Target, an archaeal glutaredoxin (possibly one domain of a longer protein): MYNPVTAHDTAMAEIDLYDRPDCPYSKRVRRVLDVLSVDYEETIVPSDKDDRDELESLTGQRGVPVIIDDNHPNGLSGSGDIADYIKTNYE
Starting design, a nanobody: QVQLVESGGGSVQAGGSLRLSCAASGNTDLIDAMGWFRQGPGKEREGVASILTRLDIAYYTDSVKGRFTISQDNAKNTIYLQMNSLKPEDTAMYFCAGQFFFGLNTLDPKEYTYWGRGTQVTVSS

The two are predicted to dock like this:
Amino acid sequence: MYNPVTAHDTAMAEIDLYDRPDCPYSKRVRRVLDVLSVDYEETIVPSDKDDRDELESLTGQRGVPVIIDDNHPNGLSGSGDIADYIKTNYE
Amino acid sequence: QVQLVESGGGSVQAGGSLRLSCAASGNTDLIDAMGWFRQGPGKEREGVASILTRLDIAYYTDSVKGRFTISQDNAKNTIYLQMNSLKPEDTAMYFCAGQFFFGLNTLDPKEYTYWGRGTQVTVSS
């Protein structure tokens, strides 16, 4: 699965963000990442919570926003907690 | 709903100082930035200073850098503007404003949702 010898050249964002464009708490997280110039990859989840099986499999819950990084491989939820975490741990 | 109440305006001579306060009440958990704006006679409202309250990052318009300082007391949901070395061109109605979610330009009044009634600052020569 992970086999490339030069994996350090993989241009992966440090943070995976799961969110929705119509969610104001997700907007807060995106703006914090932008202000602090922190790279992230965004995955937009379905609008119906019942359709978020992939998010639940990854994080154990269906709410957004959620970030995943090396320190939170199963996700960190709560836009305020996420904002505080990003400030403390990224630039 | 959020309410913003300014205080501390008044009249001073050029070179003097004033300290403005703005207390926020209501559903302030959704406010991510607060700022001071001013409007002189016959002029457009312009940004003076702003602070990203959660991140404690301040921005200033060029004409006030080194003279004005924005600060906050999060326990009181209050921001302040310390205005030193005041000039006659600082004469304006000063407004406190709150931004519901971060804008990229925190000195742009179009990015702000909640507004106080204003407090007058008059600087005489």

Glutaredoxins are small enzymes that handle thiol-disulfide chemistry. Residues are numbered sequentially along each chain shown, not by an antibody scheme. Structures and outcomes alike were computed from modelled interfaces; nothing here was measured at the bench.

The site lay on helices of the target. One part was basic and greasy: Pro24, Tyr25, Lys27, Arg28, Arg31, Val32, Val35 and Leu36. Beside it sat Ser79, Gly80, Ala83, Asp84 and Lys87.

In the starting design, CDR1 addressed the target's Arg28 through a backbone hydrogen bond from Asp29 and a salt bridge from Asp32. In CDR2, Arg54 paired with the target's Asp84, though it also sat near the like-charged Arg28, and Leu55 lay against Val35, Leu36 and Lys87. In CDR3, Phe101 covered Pro24 and Arg28, while Phe102 covered Arg31 and Val32.

Every mutant was built on the incumbent, meaning the best design so far, which at first was the starting design.

## Mutant 1

The edits were p.Leu30Gly (CDR1), p.Ala58Thr (CDR2) and p.Phe102Met (CDR3). Looking at the three together, the predicted binding verdict was neutral, and the incumbent stayed. Leu30 had only grazed the target's Arg28, and Gly30 did the same. Position 58 made no steady contact either way. Met102 still covered Arg31 and Val32 and added a backbone hydrogen bond to Arg31. Methionine is also large and greasy, which probably explains why it could stand in for phenylalanine here.

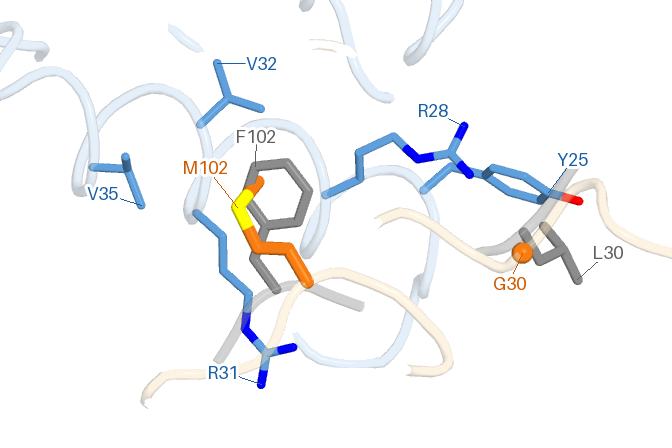
Close-up of p.Leu30Gly and p.Phe102Met, with old side chains in gray, new ones in orange and the target's Tyr25, Arg28, Arg31, Val32 and Val35 in blue. These views use one predicted model apiece and draw its polar contacts as dashes; the discussion ignores those that don't recur across predictions.

## Mutant 2

This mutant combined p.Asp29Val in CDR1 with p.Arg54Tyr, p.Leu55Met and p.Asp56Leu in CDR2. It was predicted to bind the target far more loosely, so the incumbent stayed. The incumbent's Asp29 bonded to Arg28 through its backbone, Arg54 held Asp84, and Leu55 covered Val35, Leu36 and Lys87; Asp56 touched nothing steadily. The model could not place the mutant reliably. Tyrosine carries no charge to pair with Asp84, a likely contributor, but the four edits cannot be separated.

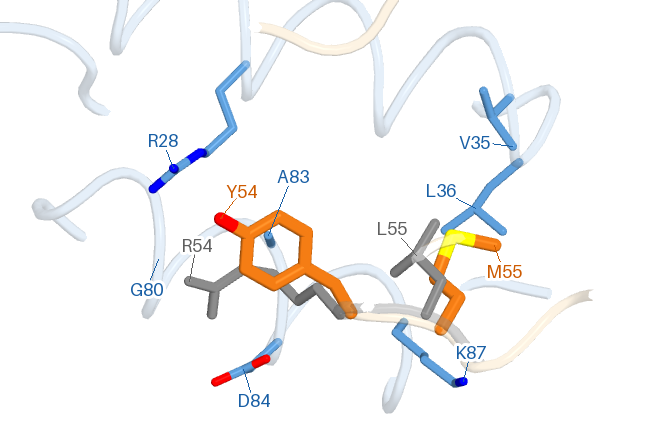
Close-up of p.Arg54Tyr and p.Leu55Met laid onto the incumbent's pose, with the target's Arg28, Val35, Leu36, Gly80, Ala83, Asp84 and Lys87.

## Mutant 3

The edits were p.Leu30Asn in CDR1, and p.Phe102Ile and p.Glu111Trp in CDR3. Following them, the complex was predicted to be much less stable, and the incumbent stayed. Phe102 was the only one of the three with firm contacts, to the target's Arg31 and Val32. Leu30 merely brushed Arg28, and Glu111 had no steady partner. Isoleucine lacks the aromatic ring, which may have cost cover over Arg31, but no dependable pose emerged to show it, and Trp111 could equally be to blame.

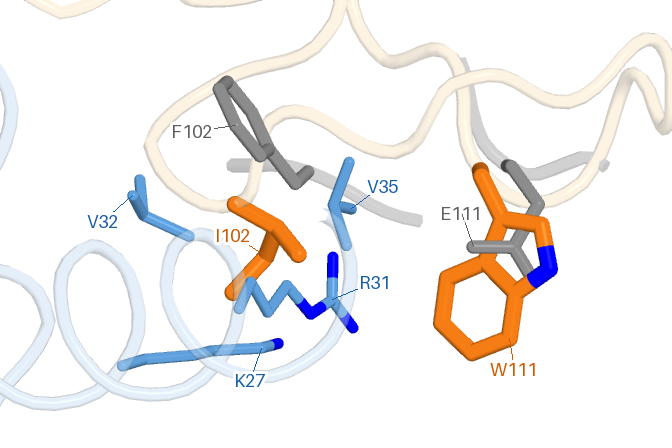
Close-up of p.Phe102Ile and p.Glu111Trp laid onto the incumbent's pose, with the target's Lys27, Arg31, Val32 and Val35.

## Mutant 4

A single edit, p.Asp29Glu, was made in CDR1. Scored against the incumbent, its predicted binding was judged equivalent, and the incumbent stayed. Asp29 had met the target's Arg28 through a backbone hydrogen bond, and Glu29 kept that bond. The edit preserved the negative charge and lengthened the side chain by one carbon. Since the contact ran through the backbone, the side chain's length probably mattered little.

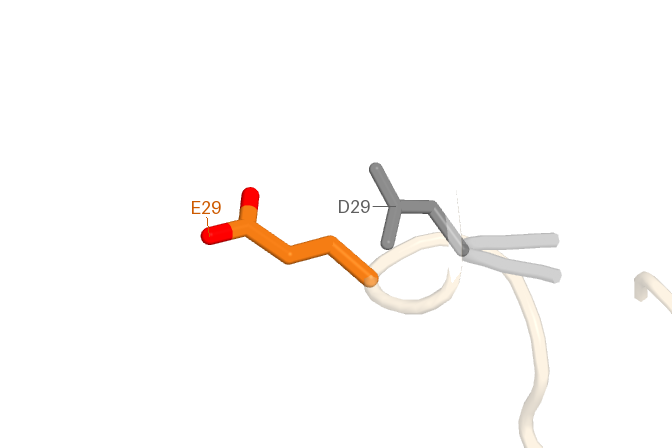
Close-up of p.Asp29Glu, where no target residue lies close enough to be drawn.

## Mutant 5

Again there was one edit, p.Arg54Thr in CDR2. Looking at it, the predicted binding verdict was unfavorable, and the incumbent stayed. Arg54 had formed a salt bridge with the target's Asp84 while tolerating the nearby positive charge of Arg28. Threonine is short and uncharged, so it could not replace that salt bridge. This is the likeliest reason for the loss, although the mutant's own contacts could not be modelled with confidence.

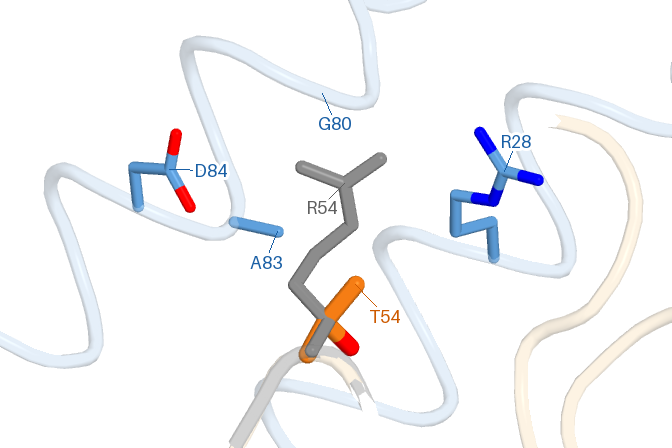
Close-up of p.Arg54Thr, with the target's Arg28, Gly80, Ala83 and Asp84.

## Mutant 6

The edits were p.Leu55Arg and p.Tyr59Trp in CDR2, and p.Gly103Ser in CDR3. The sequence containing them was predicted to bind the target far more loosely, and the incumbent stayed. Leu55 had rested on Val35, Leu36 and Lys87, whereas Tyr59 and Gly103 made only faint contact with Val35 and Arg31. Arginine would bring a positive charge towards Lys87 and a greasy patch, a plausible cause of the drop. The binding pose was too uncertain to confirm it.

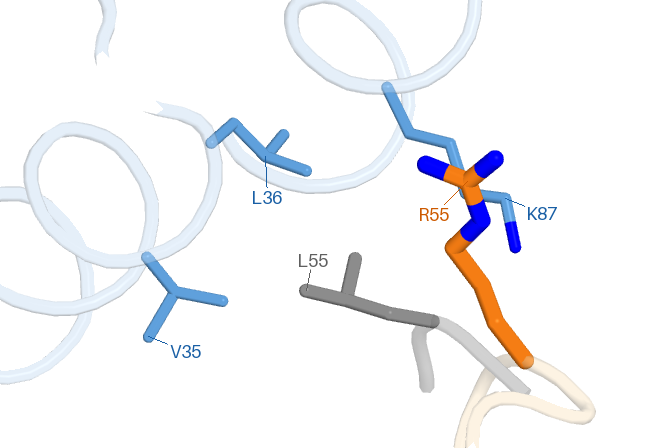
Close-up of p.Leu55Arg laid onto the incumbent's pose, with the target's Val35, Leu36 and Lys87.

## Mutant 7

One edit was made in each loop: p.Asp29Val, p.Leu55Gly and p.Phe102Tyr. Following them, the complex was predicted to be much less stable, and the incumbent stayed. The three original residues had, in turn, bonded to Arg28 through the backbone, covered Val35, Leu36 and Lys87, and covered Arg31 and Val32. Glycine has no side chain with which to cover anything, so Leu55Gly is a reasonable suspect. Without a reliable pose, the shares of the other two stay open.

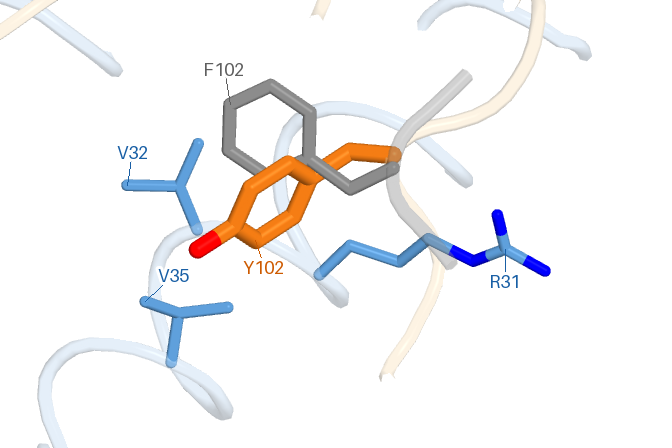
Close-up of p.Phe102Tyr laid onto the incumbent's pose, with the target's Arg31, Val32 and Val35.

## Mutant 8

This mutant carried p.Arg54Tyr and p.Asp56Asn in CDR2 with p.Phe102Tyr and p.Gly103Val in CDR3. Scored against the incumbent, its predicted binding was judged worse, and the incumbent stayed. Arg54 had paired with the target's Asp84 and Phe102 had covered Arg31 and Val32; Asp56 had no steady contact and Gly103 only skimmed Arg31. Losing the positive charge opposite Asp84 probably hurt, as the single edit to threonine suggested. The new contacts remained unresolved.

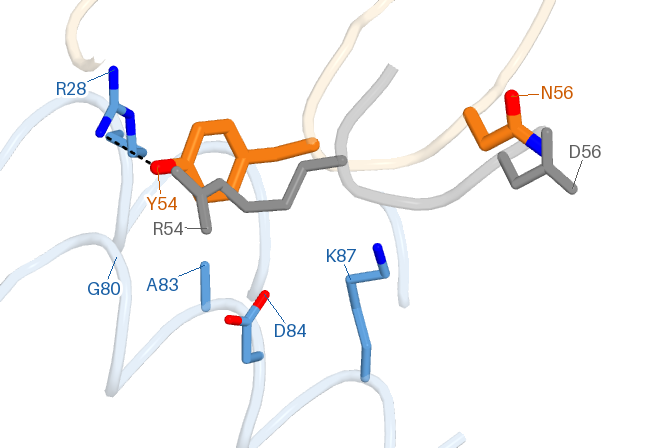
Close-up of p.Arg54Tyr and p.Asp56Asn, with the target's Arg28, Gly80, Ala83, Asp84 and Lys87.

## Mutant 9

The edits were p.Leu55Val and p.Asp56Tyr in CDR2, and p.Phe102Trp in CDR3. Looking at them together, the predicted binding verdict was unfavorable, and the incumbent stayed. Leu55 had covered Val35, Leu36 and Lys87, and Phe102 had covered Arg31 and Val32, while Asp56 was idle. Valine is smaller than leucine and may have covered its patch less fully. The model settled on no convincing pose, so tryptophan's bulk or Tyr56 may also have contributed.

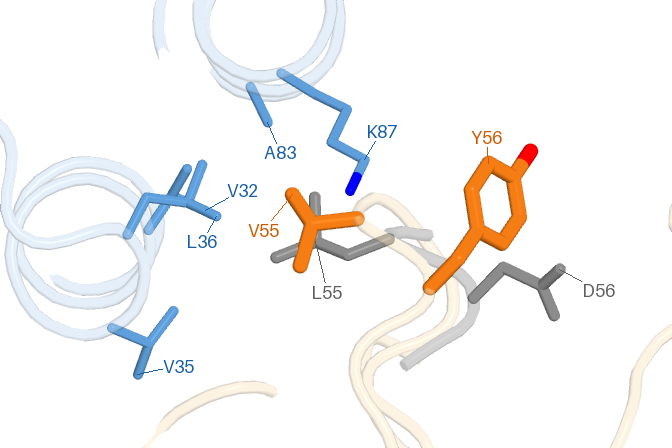
Close-up of p.Leu55Val and p.Asp56Tyr, with the target's Val32, Val35, Leu36, Ala83 and Lys87.

## Mutant 10

The edits were p.Leu30Val in CDR1, p.Arg54His in CDR2 and p.Gly103Asn in CDR3. The sequence containing them was predicted to bind the target with unchanged tightness, and the incumbent stayed. Val30 still just grazed Arg28. His54 exchanged the salt bridge for a hydrogen bond to Asp84 and lay against Gly80 and Ala83. Asn103 gained a hydrogen bond to Lys27. Elsewhere, Leu55 reached Val32, and Phe102 moved its cover from Val32 to Val35. Histidine's polar ring could still engage Asp84, which may be why this replacement was tolerated.

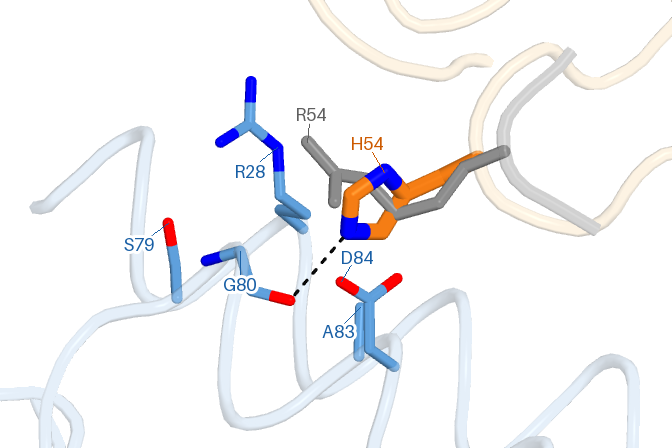
Close-up of p.Arg54His, with the target's Arg28, Ser79, Gly80, Ala83 and Asp84.

## Mutant 11

This mutant combined p.Leu30Gly in CDR1 with p.Phe102Arg and p.Lys110Ser in CDR3. Following these edits, the complex was predicted to be much less stable, and the incumbent stayed. Phe102 had covered the target's Arg31 and Val32; Leu30 had barely met Arg28, and Lys110 had met nothing steadily. Arg102 would set positive charge against Arg31, so repulsion is a likely cause. The mutant's pose was not trustworthy enough to test that.

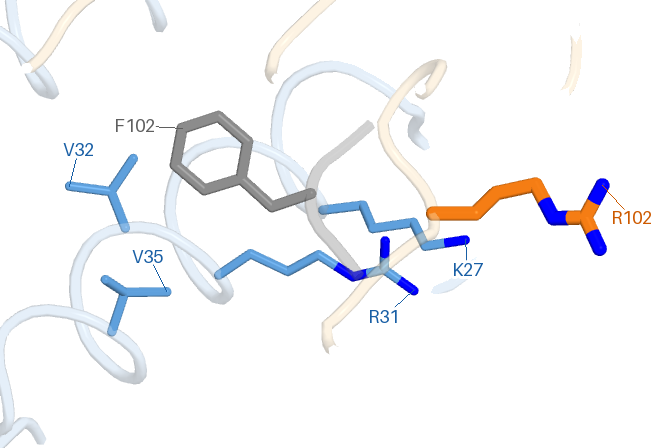
Close-up of p.Phe102Arg laid onto the incumbent's pose, with the target's Lys27, Arg31, Val32 and Val35.

## Mutant 12

The edits were p.Leu30Lys in CDR1, and p.Arg54Ile, p.Ile57His and p.Tyr59Met in CDR2. Scored against the incumbent, the mutant's predicted binding was judged worse, and the incumbent stayed. Only Arg54 had held a firm contact, its salt bridge with Asp84. Leu30, Ile57 and Tyr59 lightly touched Arg28, Leu36 and Val35 respectively. Isoleucine cannot pair with an acid, which probably weighed on the result, though Lys30 also brought positive charge towards Arg28. No clear pose separated the two.

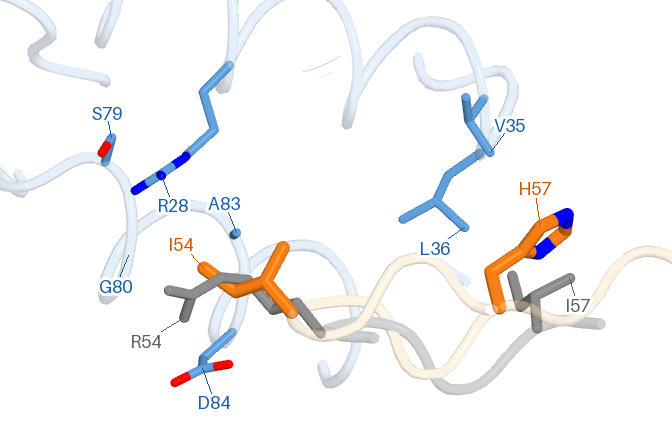
Close-up of p.Arg54Ile and p.Ile57His, with the target's Arg28, Val35, Leu36, Ser79, Gly80, Ala83 and Asp84.

## Mutant 13

The edits were p.Asp29Asn and p.Leu30Phe in CDR1, p.Leu55Ile in CDR2 and p.Phe101Tyr in CDR3. Looking at the set, the predicted binding verdict was strongly unfavorable, and the incumbent stayed. Asp29 had bonded to Arg28 through its backbone, Leu55 had covered Val35, Leu36 and Lys87, and Phe101 had covered Pro24 and Arg28. Each replacement was fairly conservative, and the contacts do not explain so large a loss. The model offered no firm pose.

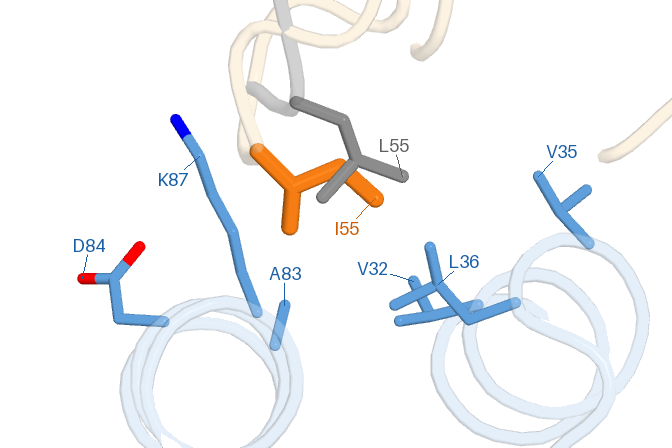
Close-up of p.Leu55Ile, with the target's Val32, Val35, Leu36, Ala83, Asp84 and Lys87.

## Mutant 14

This mutant carried p.Asp29Pro and p.Asp32Glu in CDR1 with p.Leu55Gly and p.Ile57Ser in CDR2. The sequence containing them was predicted to bind the target far more loosely, and the incumbent stayed. Asp29 and Asp32 had both engaged Arg28, Leu55 had covered Val35, Leu36 and Lys87, and Ile57 had brushed Leu36. Glu32 kept its charge, so the loss of greasy surface at 55 and 57 is the simpler suspect. Pro29 may have disturbed the loop too; the pose was unclear.

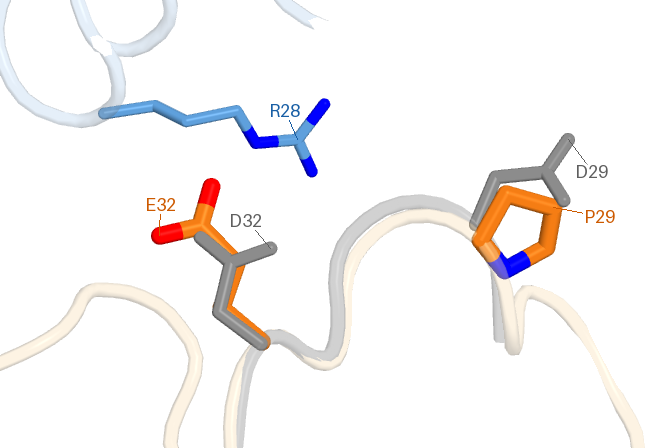
Close-up of p.Asp29Pro and p.Asp32Glu laid onto the incumbent's pose, with the target's Arg28.

## Mutant 15

The edits were p.Leu30Pro and p.Asp32Gly in CDR1, p.Arg54Ala in CDR2 and p.Phe102Trp in CDR3. Following them, the complex was predicted to be much less stable, and the incumbent stayed. Asp32 had held a salt bridge with Arg28 and Arg54 one with Asp84; neither glycine nor alanine can form one. Losing both charge pairs probably accounts for much of the drop, but Pro30 and Trp102 were not tested apart, and the pose was unreliable.

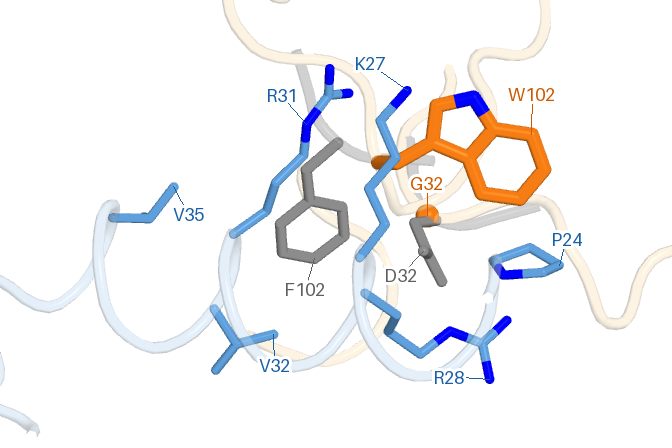
Close-up of p.Asp32Gly and p.Phe102Trp laid onto the incumbent's pose, with the target's Pro24, Lys27, Arg28, Arg31, Val32 and Val35.

## Mutant 16

The single edit was p.Leu104Pro in CDR3. Scored against the incumbent, its predicted binding was judged better, and this mutant became the incumbent. Leu104 had no steady partner on the target, while Pro104 lightly touched Arg31. Nearby, Phe102 gained contact with Val35. Proline is rigid, so it may have steadied the loop in a favorable shape; its own new contact was slight.

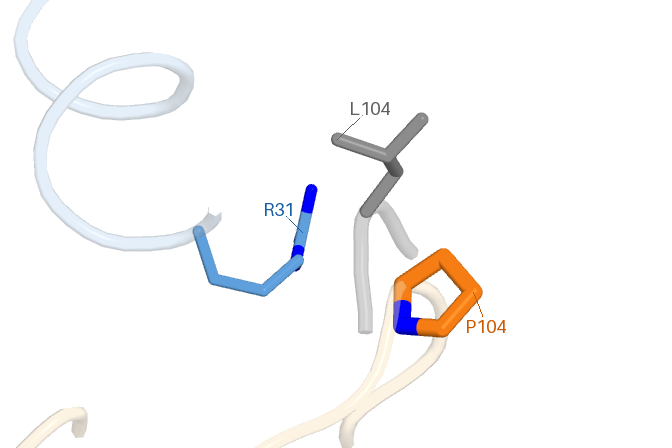
Close-up of p.Leu104Pro, with the target's Arg31.

## Mutant 17

With Pro104 retained, the edits were p.Leu52Phe in CDR2 and p.Gln99Asn, p.Phe101Tyr and p.Thr106Val in CDR3. Looking at them together, the predicted binding verdict was favorable, and this mutant became the incumbent. Leu52 had only touched Val35, but Phe52 covered Arg31, Val32 and Val35. Phe101 had covered Pro24, Tyr25 and Arg28; Tyr101 lay on Lys27 and Arg28. Phe100 took up contact with Pro24 and Tyr25, and Asp32 packed closer to Arg28. Phe102 gave up its side-chain cover of Arg31, Val32 and Val35. Val106 just reached Arg31, and position 99 stayed idle. Phenylalanine's larger surface at 52 probably helped, but the edits were not separated.

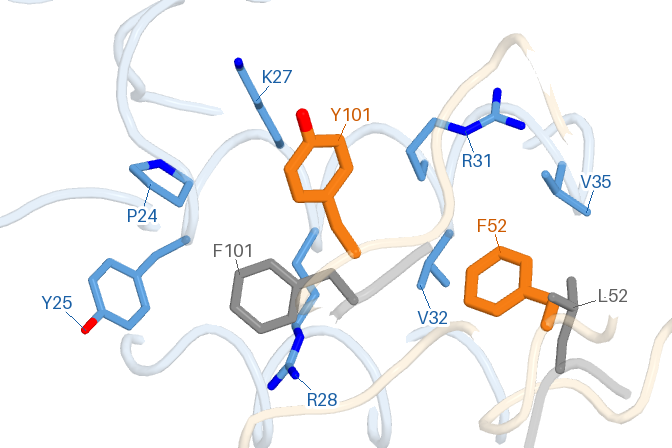
Close-up of p.Leu52Phe and p.Phe101Tyr, with the target's Pro24, Tyr25, Lys27, Arg28, Arg31, Val32 and Val35.

## Mutant 18

All earlier gains were kept, and the edits were p.Leu30Gly and p.Ile31Leu in CDR1 and p.Lys110Ser in CDR3. The sequence containing them was predicted to bind the target more tightly, and this mutant became the incumbent. Leu30 had only grazed Arg28, whereas Gly30 formed a backbone hydrogen bond to it. Leu31 touched Arg28 as lightly as Ile31 had, and position 110 made no steady contact before or after. Glycine's flexibility may have let the loop settle against Arg28, though the other edits could have helped.

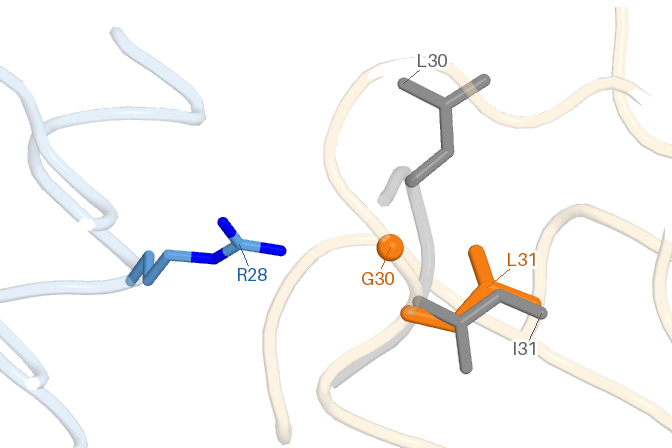
Close-up of p.Leu30Gly and p.Ile31Leu, with the target's Arg28.

## Final design

Mutant 18 was the overall best, predicted to bind far better than the starting design. It carried p.Leu30Gly, p.Ile31Leu, p.Leu52Phe, p.Gln99Asn, p.Phe101Tyr, p.Leu104Pro, p.Thr106Val and p.Lys110Ser.

Final sequence: QVQLVESGGGSVQAGGSLRLSCAASGNTDGLDAMGWFRQGPGKEREGVASIFTRLDIAYYTDSVKGRFTISQDNAKNTIYLQMNSLKPEDTAMYFCAGNFYFGPNVLDPSEYTYWGRGTQVTVSS

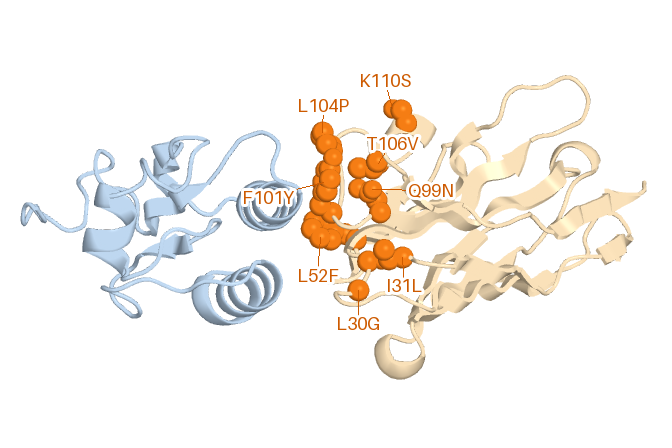
The whole final complex, with the target in pale blue, the binder in pale orange and the side chains that differ from the start as orange spheres.

## What this target wants from a binder

The predictions favored acid facing the target's Arg28, and Asp32 filled that role throughout the winning line. Position 29 accepted either acid; its other replacements appeared only in losing groups. Glycine at 30 suited the final loop, but was neutral or worse in earlier combinations.

Position 54 needed a partner for the target's Asp84. Arginine served best, and in the final model it also reached Gly80, Ala83 and Lys87. Histidine was tolerated in company, while threonine alone was worse.

Over Val35, Leu36 and Lys87, the predictions favored keeping Leu55: every mutant that changed it lost, though always alongside other edits. Aromatic residues at 52, 100 and 101 suited the mixed greasy and basic surface from Pro24 to Val35, with Tyr101 also hydrogen bonding to Lys27. Phe102 could be swapped for methionine without loss, but arginine there looked risky beside Arg31. Pro104 was the clearest single gain.

The things to avoid were positive charge near Arg28 and Arg31, lost charge opposite Asp84, and small or charged side chains at 55.